# A nanobody on the helices of a DUF2564 family protein

A tyrosine sat in the middle of this site on a DUF2564 family protein, offering a broad aromatic ring on a helix rich in glutamates. The binder facing it was a nanobody of 125 residues. All structures and binding effects described here came from prediction, and none was measured.

Target sequence: MAEHSDTSWKNDHPSTLLSNSVQRADHAVKQAMSNPVETAIEQAYNSIEHTENALLHAEHQQENMDTVEQNKQQLERMKQQLREV

Starting nanobody: QVQLQESGGGLVQPGGSLRLSCAASGFNSRTRIMGWFRQAPGKEREFVAASISLLEITNYADSVKGRFTISTDNAKNTVYLQMNSLNSGDTAVYYCAAAKPLRNRLPNSGGYDYWGQGTQVTVSS

Modelled complex:
Amino acid sequence: MAEHSDTSWKNDHPSTLLSNSVQRADHAVKQAMSNPVETAIEQAYNSIEHTENALLHAEHQQENMDTVEQNKQQLERMKQQLREV
Amino acid sequence: QVQLQESGGGLVQPGGSLRLSCAASGFNSRTRIMGWFRQAPGKEREFVAASISLLEITNYADSVKGRFTISTDNAKNTVYLQMNSLNSGDTAVYYCAAAKPLRNRLPNSGGYDYWGQGTQVTVSS
């Protein structure tokens, strides 16, 4: 019997999880910018916090660092957008 | 339920240092605005320092700039106030406070929803 995992493990890579979290946070920040009600603003903050945690994990692994750095820059841009809401 | 507990106050000589801690519990995330206020006897409570850690925003009262530093340890849900070069004007009860970051502004005292019990700092020669 084969004991190894297939390539499906790559979808759980910290850099992939970070990219997905950035995409979700971008949606939440844009919603808060468009309609700045309390729940939208809280969701944007929670999404950015989740993305910060994903960034820490991806940086710890030190793999795919070009992608990690691109997402880190996007995260900083989203924080700047939220500062102006 | 949200709770804030200050610690680290005490008696210190002029020129000395103290580090205050504020342990926060009951919050869903670390996205809160955290602030430090102080109240000397016979005076109104005054702003000392505040931060939104997630957005890397800090602000200080003019009277403490360069002497006090606010910082956080997110793993412990704790905010700190490092107080250096203390003088008698710093004698007060220091309060930790927390607010939701709904306006991306560091509110004055009226905008904070949660308050600790306070810790006494006494600077005397």
């Amino acid at each position: 019997m084969a004991e190894h995992s297939d390539t499906s493990w790559k979808n759980d890579h910290p850099s992939t999880l970070l990219s997905n979290s950035v995409q979700r946070a971008d949606h939440a920040v844009k919603q808060a910018m468009s309609n700045p009600v309390e729940t939208a603003i809280e969701q944007a903050y929670n999404s950015i916090e989740h993305t910060e945690n994903a960034l820490l994990h991806a940086e710890h692994q030190q793999e795919n660092m070009d992608t990690v750095e691109q997402n880190k820059q996007q995260l900083e841009r989203m924080k700047q957008q939220l500062r102006e809401v | 339920q949200v709770q804030l507990q200050e610690s680290g106050g005490g008696l210190v000589q002029p020129g000395g240092s103290l580090r205050l801690s504020c342990a926060a519990s009951g919050f869903n995330s670390r996205t809160r605005i955290m602030g430090w206020f102080r109240q000397a006897p016979g005076k109104e409570r005054e702003f000392v320092a505040a931060s939104i850690s997630l957005l890397e925003i800090t602000n200080y009262a003019d009277s403490v700039k360069g002497r006090f530093t606010i910082s956080t340890d997110n793993a412990k849900n704790t905010v700190y106030l490092q107080m250096n070069s203390l003088n008698s004007g710093d004698t007060a009860v220091y309060y930790c406070a927390a607010a939701k970051p709904l306006r991306n502004r560091l509110p004055n005292s009226g905008g904070y929803d949660y308050w600790g019990q306070g810790t006494q700092v006494t600077v005397s020669s």

Residues are numbered sequentially along each chain, without an antibody numbering scheme. Initially, all three of the nanobody's binding loops (CDRs) met the target's Tyr45. CDR1 also reached the target's Glu49 and Glu52, CDR2 its Lys79 and Arg83, and CDR3 its Glu38, Glu42 and Arg83. Each variant was built from the best design so far, the incumbent, and compared with it.

## The loops around Tyr45

The first variant changed arginine 30 to lysine and proline 101 to phenylalanine, and computed binding went down. Arg30 in CDR1 had formed salt bridges with the target's Glu49 and Glu52, while Pro101 in CDR3 lay against Tyr45. The variant could not be placed reliably, leaving lysine's shorter reach and phenylalanine's bulk as possible causes.

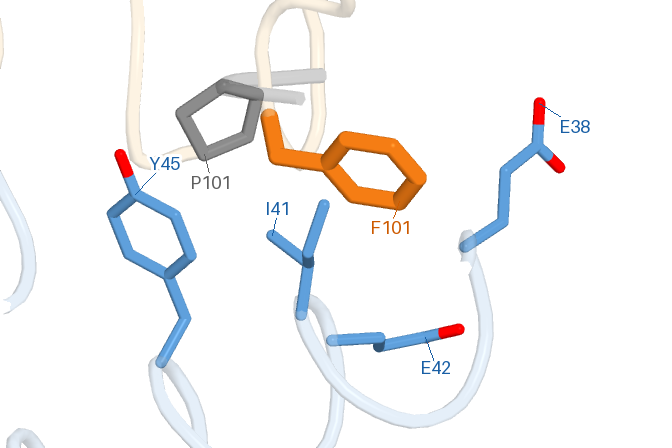
Proline 101 to phenylalanine near the target's Ile41 and Tyr45, with the old side chain gray, the new one orange and target residues blue. Dashes in these pictures mark polar contacts in a single prediction; the discussion ignores those that don't recur across predictions.

Changing leucine 55 to valine and lysine 100 to histidine was expected to hurt. Leu55 in CDR2 had nestled among the target's Tyr45, Lys79 and Arg83, and Lys100 in CDR3 had paired with Glu38 and Glu42. No dependable binding position emerged, perhaps because valine is shorter and histidine mostly uncharged.

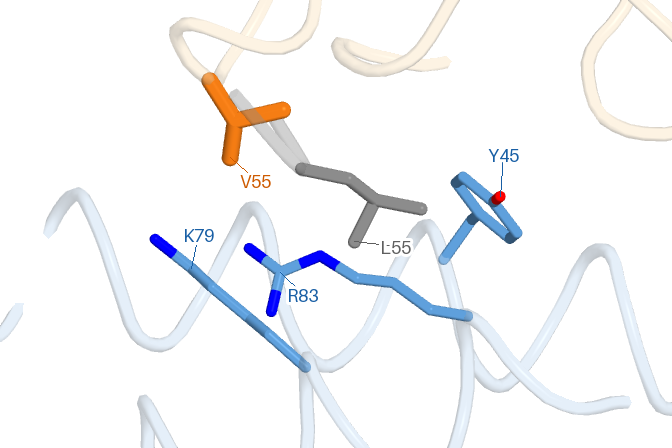
Leucine 55 to valine, overlaid on the earlier pose beside the target's Tyr45, Lys79 and Arg83.

With isoleucine 52 to tyrosine and leucine 54 to isoleucine, the modelled interface deteriorated. Both CDR2 residues had rested on the target's Tyr45, with Leu54 also reaching Ile48. A larger ring or a shifted branch could have spoiled that fit, though the new arrangement was too uncertain to tell.

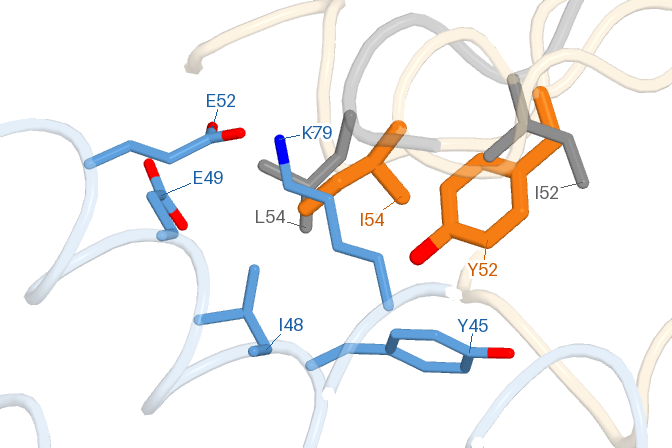
Isoleucine 52 to tyrosine and leucine 54 to isoleucine, near the target's Tyr45 and Ile48.

The predicted effect of threonine 31 to valine with lysine 100 to asparagine was negative. Thr31 in CDR1 had touched the target's Tyr45 and Glu49. Valine kept its shape without the hydroxyl, while asparagine removed the charge facing Glu38 and Glu42. The geometry was unresolved, and either loss could have mattered.

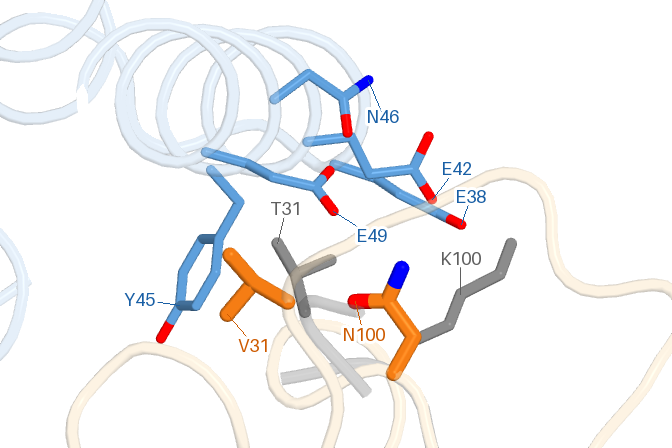
Threonine 31 to valine and lysine 100 to asparagine, overlaid on the earlier pose by the target's Glu38, Glu42, Tyr45 and Glu49.

Leucine 55 to alanine and lysine 100 to proline together lowered computed binding. This removed most of a hydrophobic side chain beside the target's Tyr45 and a charge beside its glutamates, which may explain why no convincing complex was predicted.

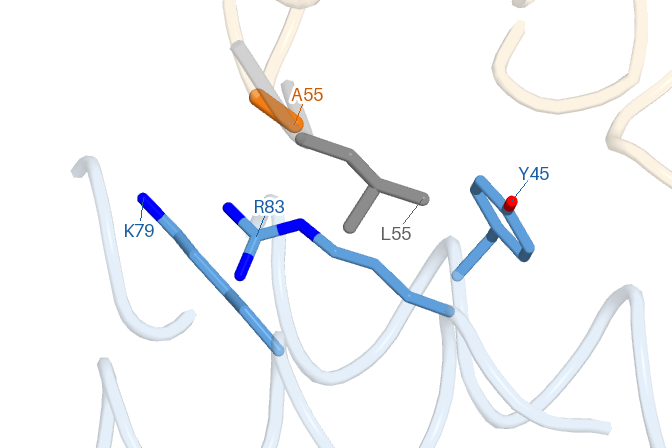
Leucine 55 to alanine, overlaid on the earlier pose with the target's Tyr45, Lys79 and Arg83.

## The edges at Arg83 and Glu38

Changing leucine 55 to arginine and glutamate 56 to arginine was expected to hurt. Glu56 in CDR2 had only grazed the target's Arg83. The variant's placement was doubtful, but added positive charge near Lys79 and Arg83 could have been repulsive.

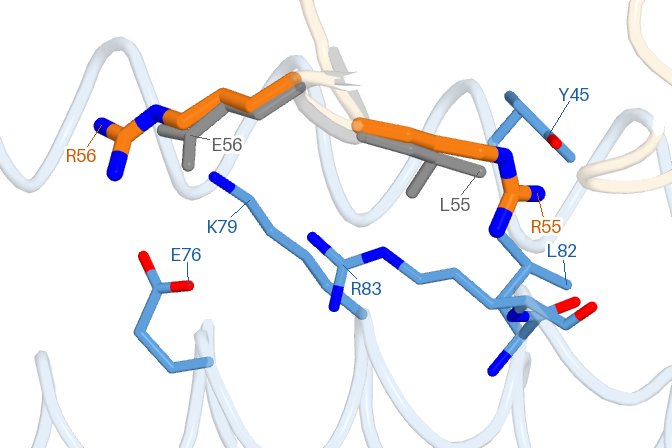
Leucine 55 to arginine and glutamate 56 to arginine, overlaid on the earlier pose near the target's Lys79 and Arg83.

Leucine 102 to glycine, on its own, had a negative predicted effect. This CDR3 leucine had leaned on the target's Glu38. Glycine removed the side chain and may have loosened the loop, and no trustworthy pose remained.

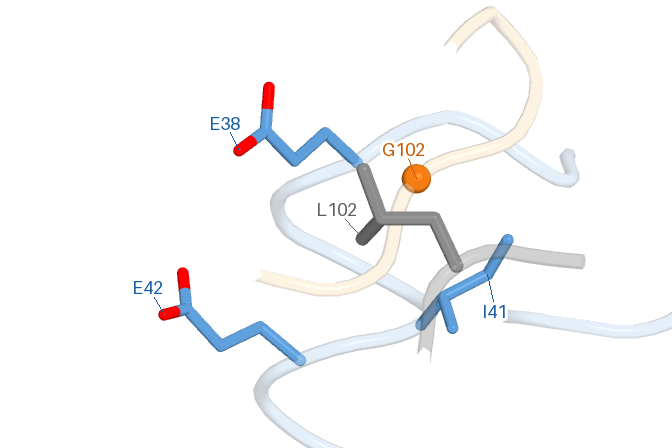
Leucine 102 to glycine beside the target's Glu38, Ile41 and Glu42.

With glutamate 56 to aspartate, computed binding went up sharply. Where glutamate had merely brushed the target's Arg83, aspartate formed a salt bridge, suggesting that the shorter side chain positioned the same charge better. The nanobody's Asn28 also gained a hydrogen bond to the target's Glu49. This variant became the incumbent.

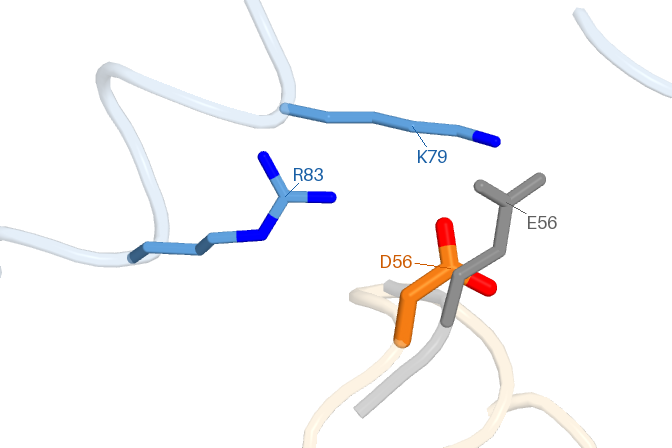
Glutamate 56 to aspartate next to the target's Lys79 and Arg83.

## Across the helical face

Proline 101 to glycine with arginine 105 to glycine made the modelled interface deteriorate badly. In the incumbent, Pro101 had covered the target's Ile41 and Tyr45, and Arg105 had hydrogen-bonded to the backbone of Arg83 and Val85. The glycines made only faint contact, and the nanobody shifted, perhaps because CDR3 was more flexible. Its Leu102 found the target's Glu42 and Tyr45, but its Lys100 lost the salt bridge to Glu38.

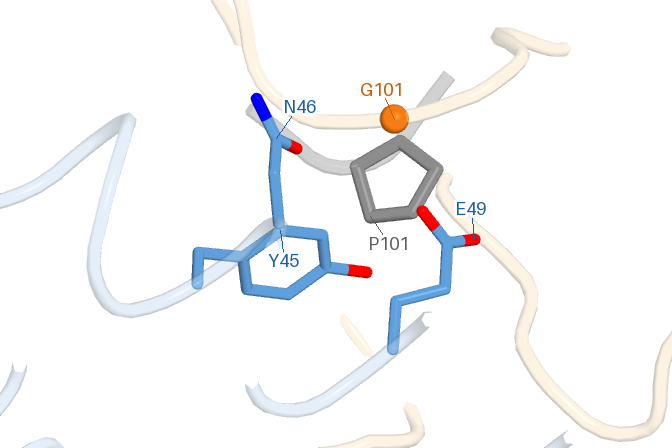
Proline 101 to glycine near the target's Tyr45, Asn46 and Glu49, with the old binder overlaid on the new pose.

Leucine 55 to lysine and leucine 102 to phenylalanine were expected to hurt considerably. Leu55 had by now also reached the target's Leu82, and Leu102 had still met Glu38. No reliable placement emerged. Lysine seemed ill suited to a hydrophobic spot flanked by positive charges, though phenylalanine may have contributed.

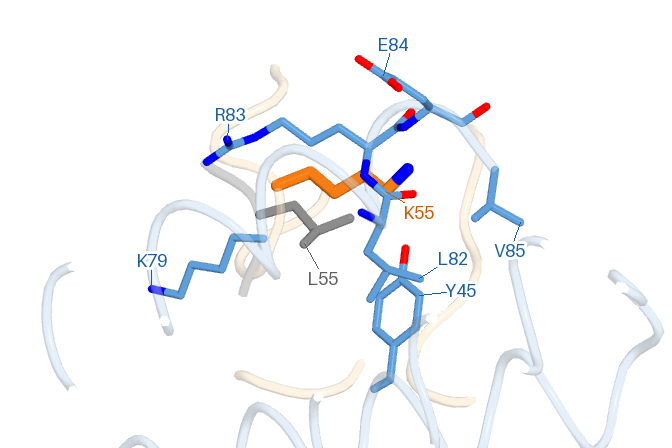
Leucine 55 to lysine, overlaid on the earlier pose among the target's Tyr45, Lys79, Leu82 and Arg83.

Computed binding went down with arginine 30 to threonine and arginine 105 to glutamine. Neither replacement kept consistent contact, so the salt bridge to the target's Glu52 and the arginine's hydrogen bonds to Arg83 and Val85 vanished. A bond from the nanobody's Asn104 to the target's Arg83 backbone apparently did not compensate.

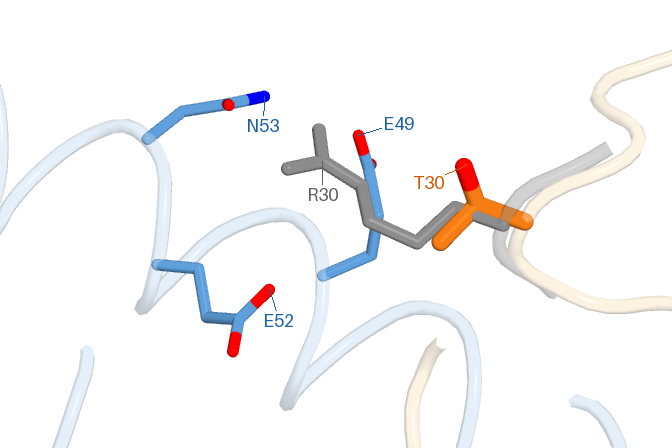
Arginine 30 to threonine opposite the target's Glu49, Glu52 and Asn53.

For leucine 54 to serine with proline 101 to serine, the predicted effect was strongly negative. The original residues had covered the target's Tyr45 along with Ile41, Ile48 and Glu49. Small polar serines probably covered that surface poorly, although the pose was too uncertain to show it.

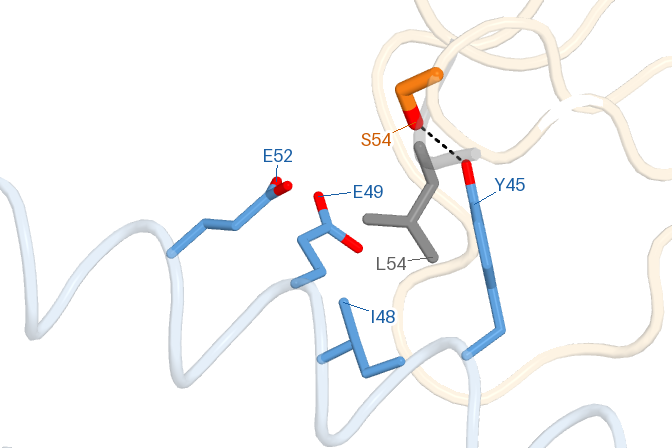
Leucine 54 to serine near the target's Tyr45, Ile48 and Glu49.

Leucine 55 to glutamate and lysine 100 to asparagine sent computed binding far down, with no credible placement. Glutamate might have complemented the target's Lys79 and Arg83, but it sacrificed hydrophobic surface beside Tyr45 and Leu82. Asparagine, meanwhile, could not retain the salt bridge to Glu38.

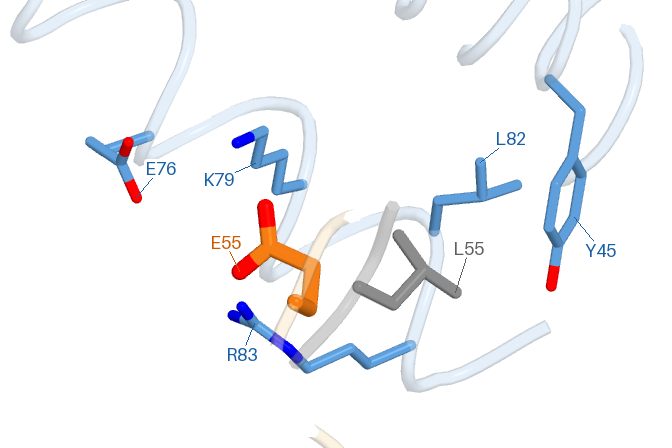
Leucine 55 to glutamate, overlaid on the earlier pose among the target's Tyr45, Lys79, Leu82 and Arg83.

With serine 29 to phenylalanine and leucine 102 to glycine, the modelled interface improved, making this the incumbent. Position 29 in CDR1 had no lasting target contact before or after, and Gly102 gave up the target's Glu38 and just skimmed Ile41. The nanobody's Ile57 and Pro101 gained contact with the target's Arg83 and Glu42, respectively. The contacts did not clearly explain the gain. Gly102 alone had been unfavorable before Asp56 was present, so neither change could take the credit.

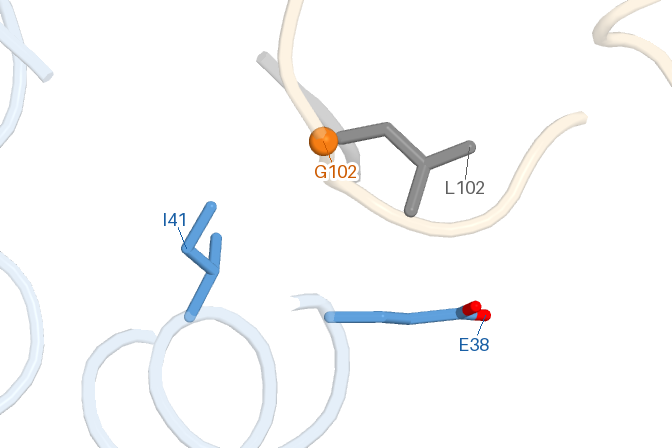
Leucine 102 to glycine beside the target's Glu38 and Ile41.

## CDR2 and its neighbors

Isoleucine 52 to proline was expected to hurt greatly. Close contact with the target's Tyr45 became marginal, and the nanobody's Asp56 lost its salt bridge to Arg83, suggesting that proline had distorted CDR2. The nanobody's Arg30 gained bonds to the target's Glu49 and Asn53, evidently too little to offset this.

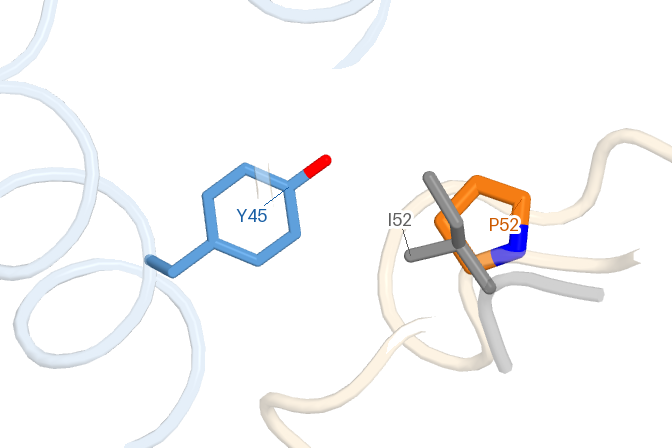
Isoleucine 52 to proline against the target's Tyr45.

Leucine 55 to valine with arginine 103 to aspartate had a large negative predicted effect. Arg103 in CDR3 had scarcely reached the target's Val85, whereas Leu55 had been well surrounded. The binding position became uncertain, and either the shorter valine or the reversed charge could have been responsible.

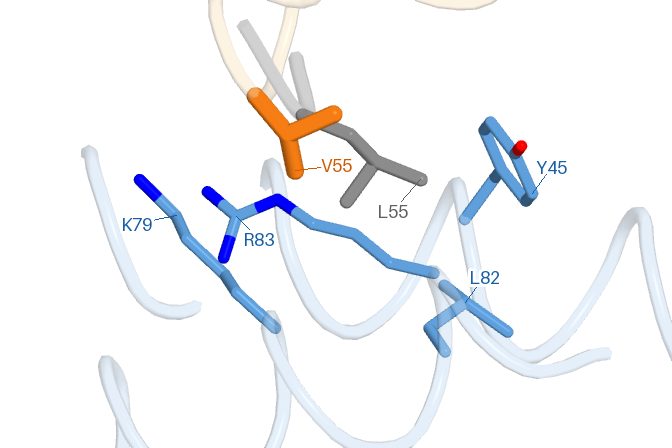
Leucine 55 to valine, overlaid on the earlier pose with the target's Tyr45, Lys79, Leu82 and Arg83.

The modelled interface deteriorated markedly with threonine 31 to aspartate and isoleucine 57 to arginine. Asp31 traded contact with the target's Tyr45 for a probably repulsive position near Glu49. Arg57 in CDR2 kept isoleucine's contact with the target's Arg83 and added a hydrogen bond to its backbone. The nanobody's Asp56, however, switched from the target's Arg83 to Lys79, close to the like-charged Glu76.

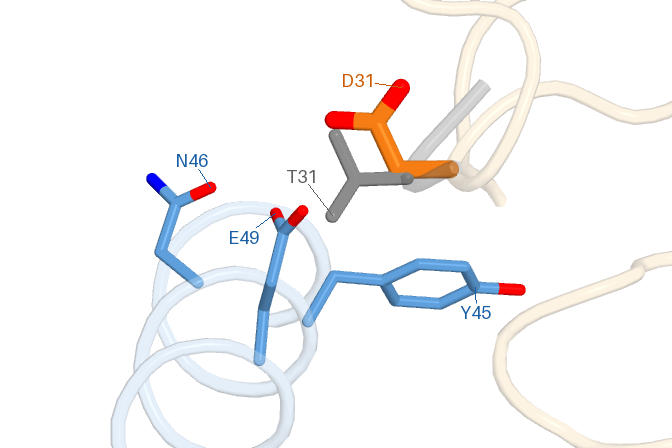
Threonine 31 to aspartate near the target's Tyr45, Asn46 and Glu49.

Isoleucine 57 to threonine left computed binding about level, and the incumbent stayed. Threonine replaced nonpolar contact with the target's Arg83 by a hydrogen bond, while the nanobody's Asp56 lost its salt bridge there. The gain and losses may have roughly cancelled.

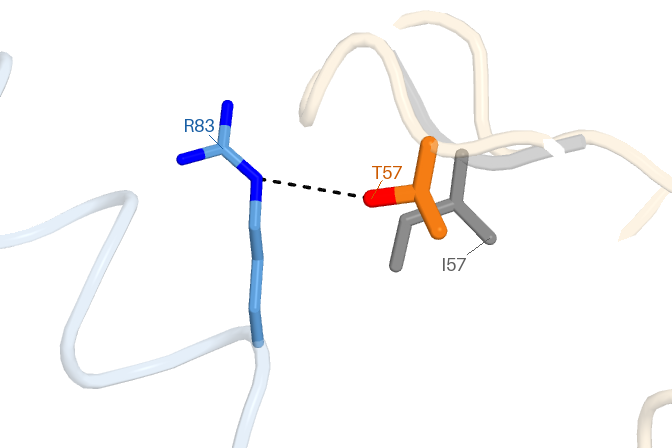
Isoleucine 57 to threonine beside the target's Arg83.

## The whole interface

The best design carried serine 29 to phenylalanine, glutamate 56 to aspartate and leucine 102 to glycine. Its predicted binding was far better than the start's, with moderate confidence in the modelled interface.

Final nanobody: QVQLQESGGGLVQPGGSLRLSCAASGFNFRTRIMGWFRQAPGKEREFVAASISLLDITNYADSVKGRFTISTDNAKNTVYLQMNSLNSGDTAVYYCAAAKPGRNRLPNSGGYDYWGQGTQVTVSS

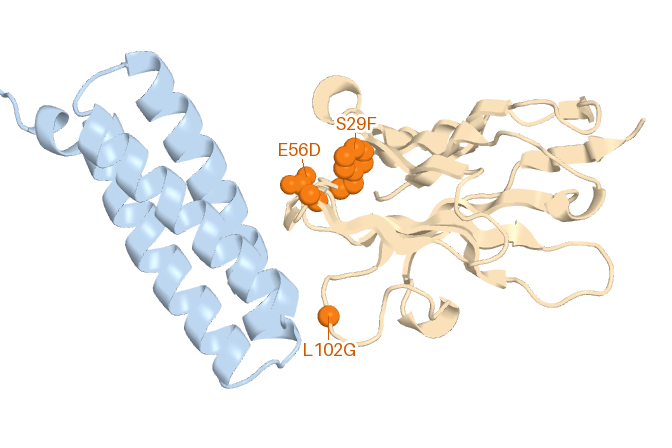
The final complex, with the target pale blue, the binder pale orange and side chains that differ from the start shown as orange spheres.

The predictions favored a largely hydrophobic cover for the target's Tyr45, supplied by the nanobody's Thr31, Ile52, Leu54, Leu55 and Pro101. Around it, they favored complementary charges: the nanobody's Arg30 for the target's Glu52, Lys100 for Glu38 and Glu42, and above all the short acid Asp56 for Arg83. Position 57 accepted isoleucine or threonine, while glycine at 102 depended on context.

The predictions disfavored proline at nanobody position 52, an acid at 31 near the target's Glu49, removing the charge at 100, and shrinking or charging Leu55. Apart from the proline, these warnings came from paired changes, so they apply less certainly to each position alone.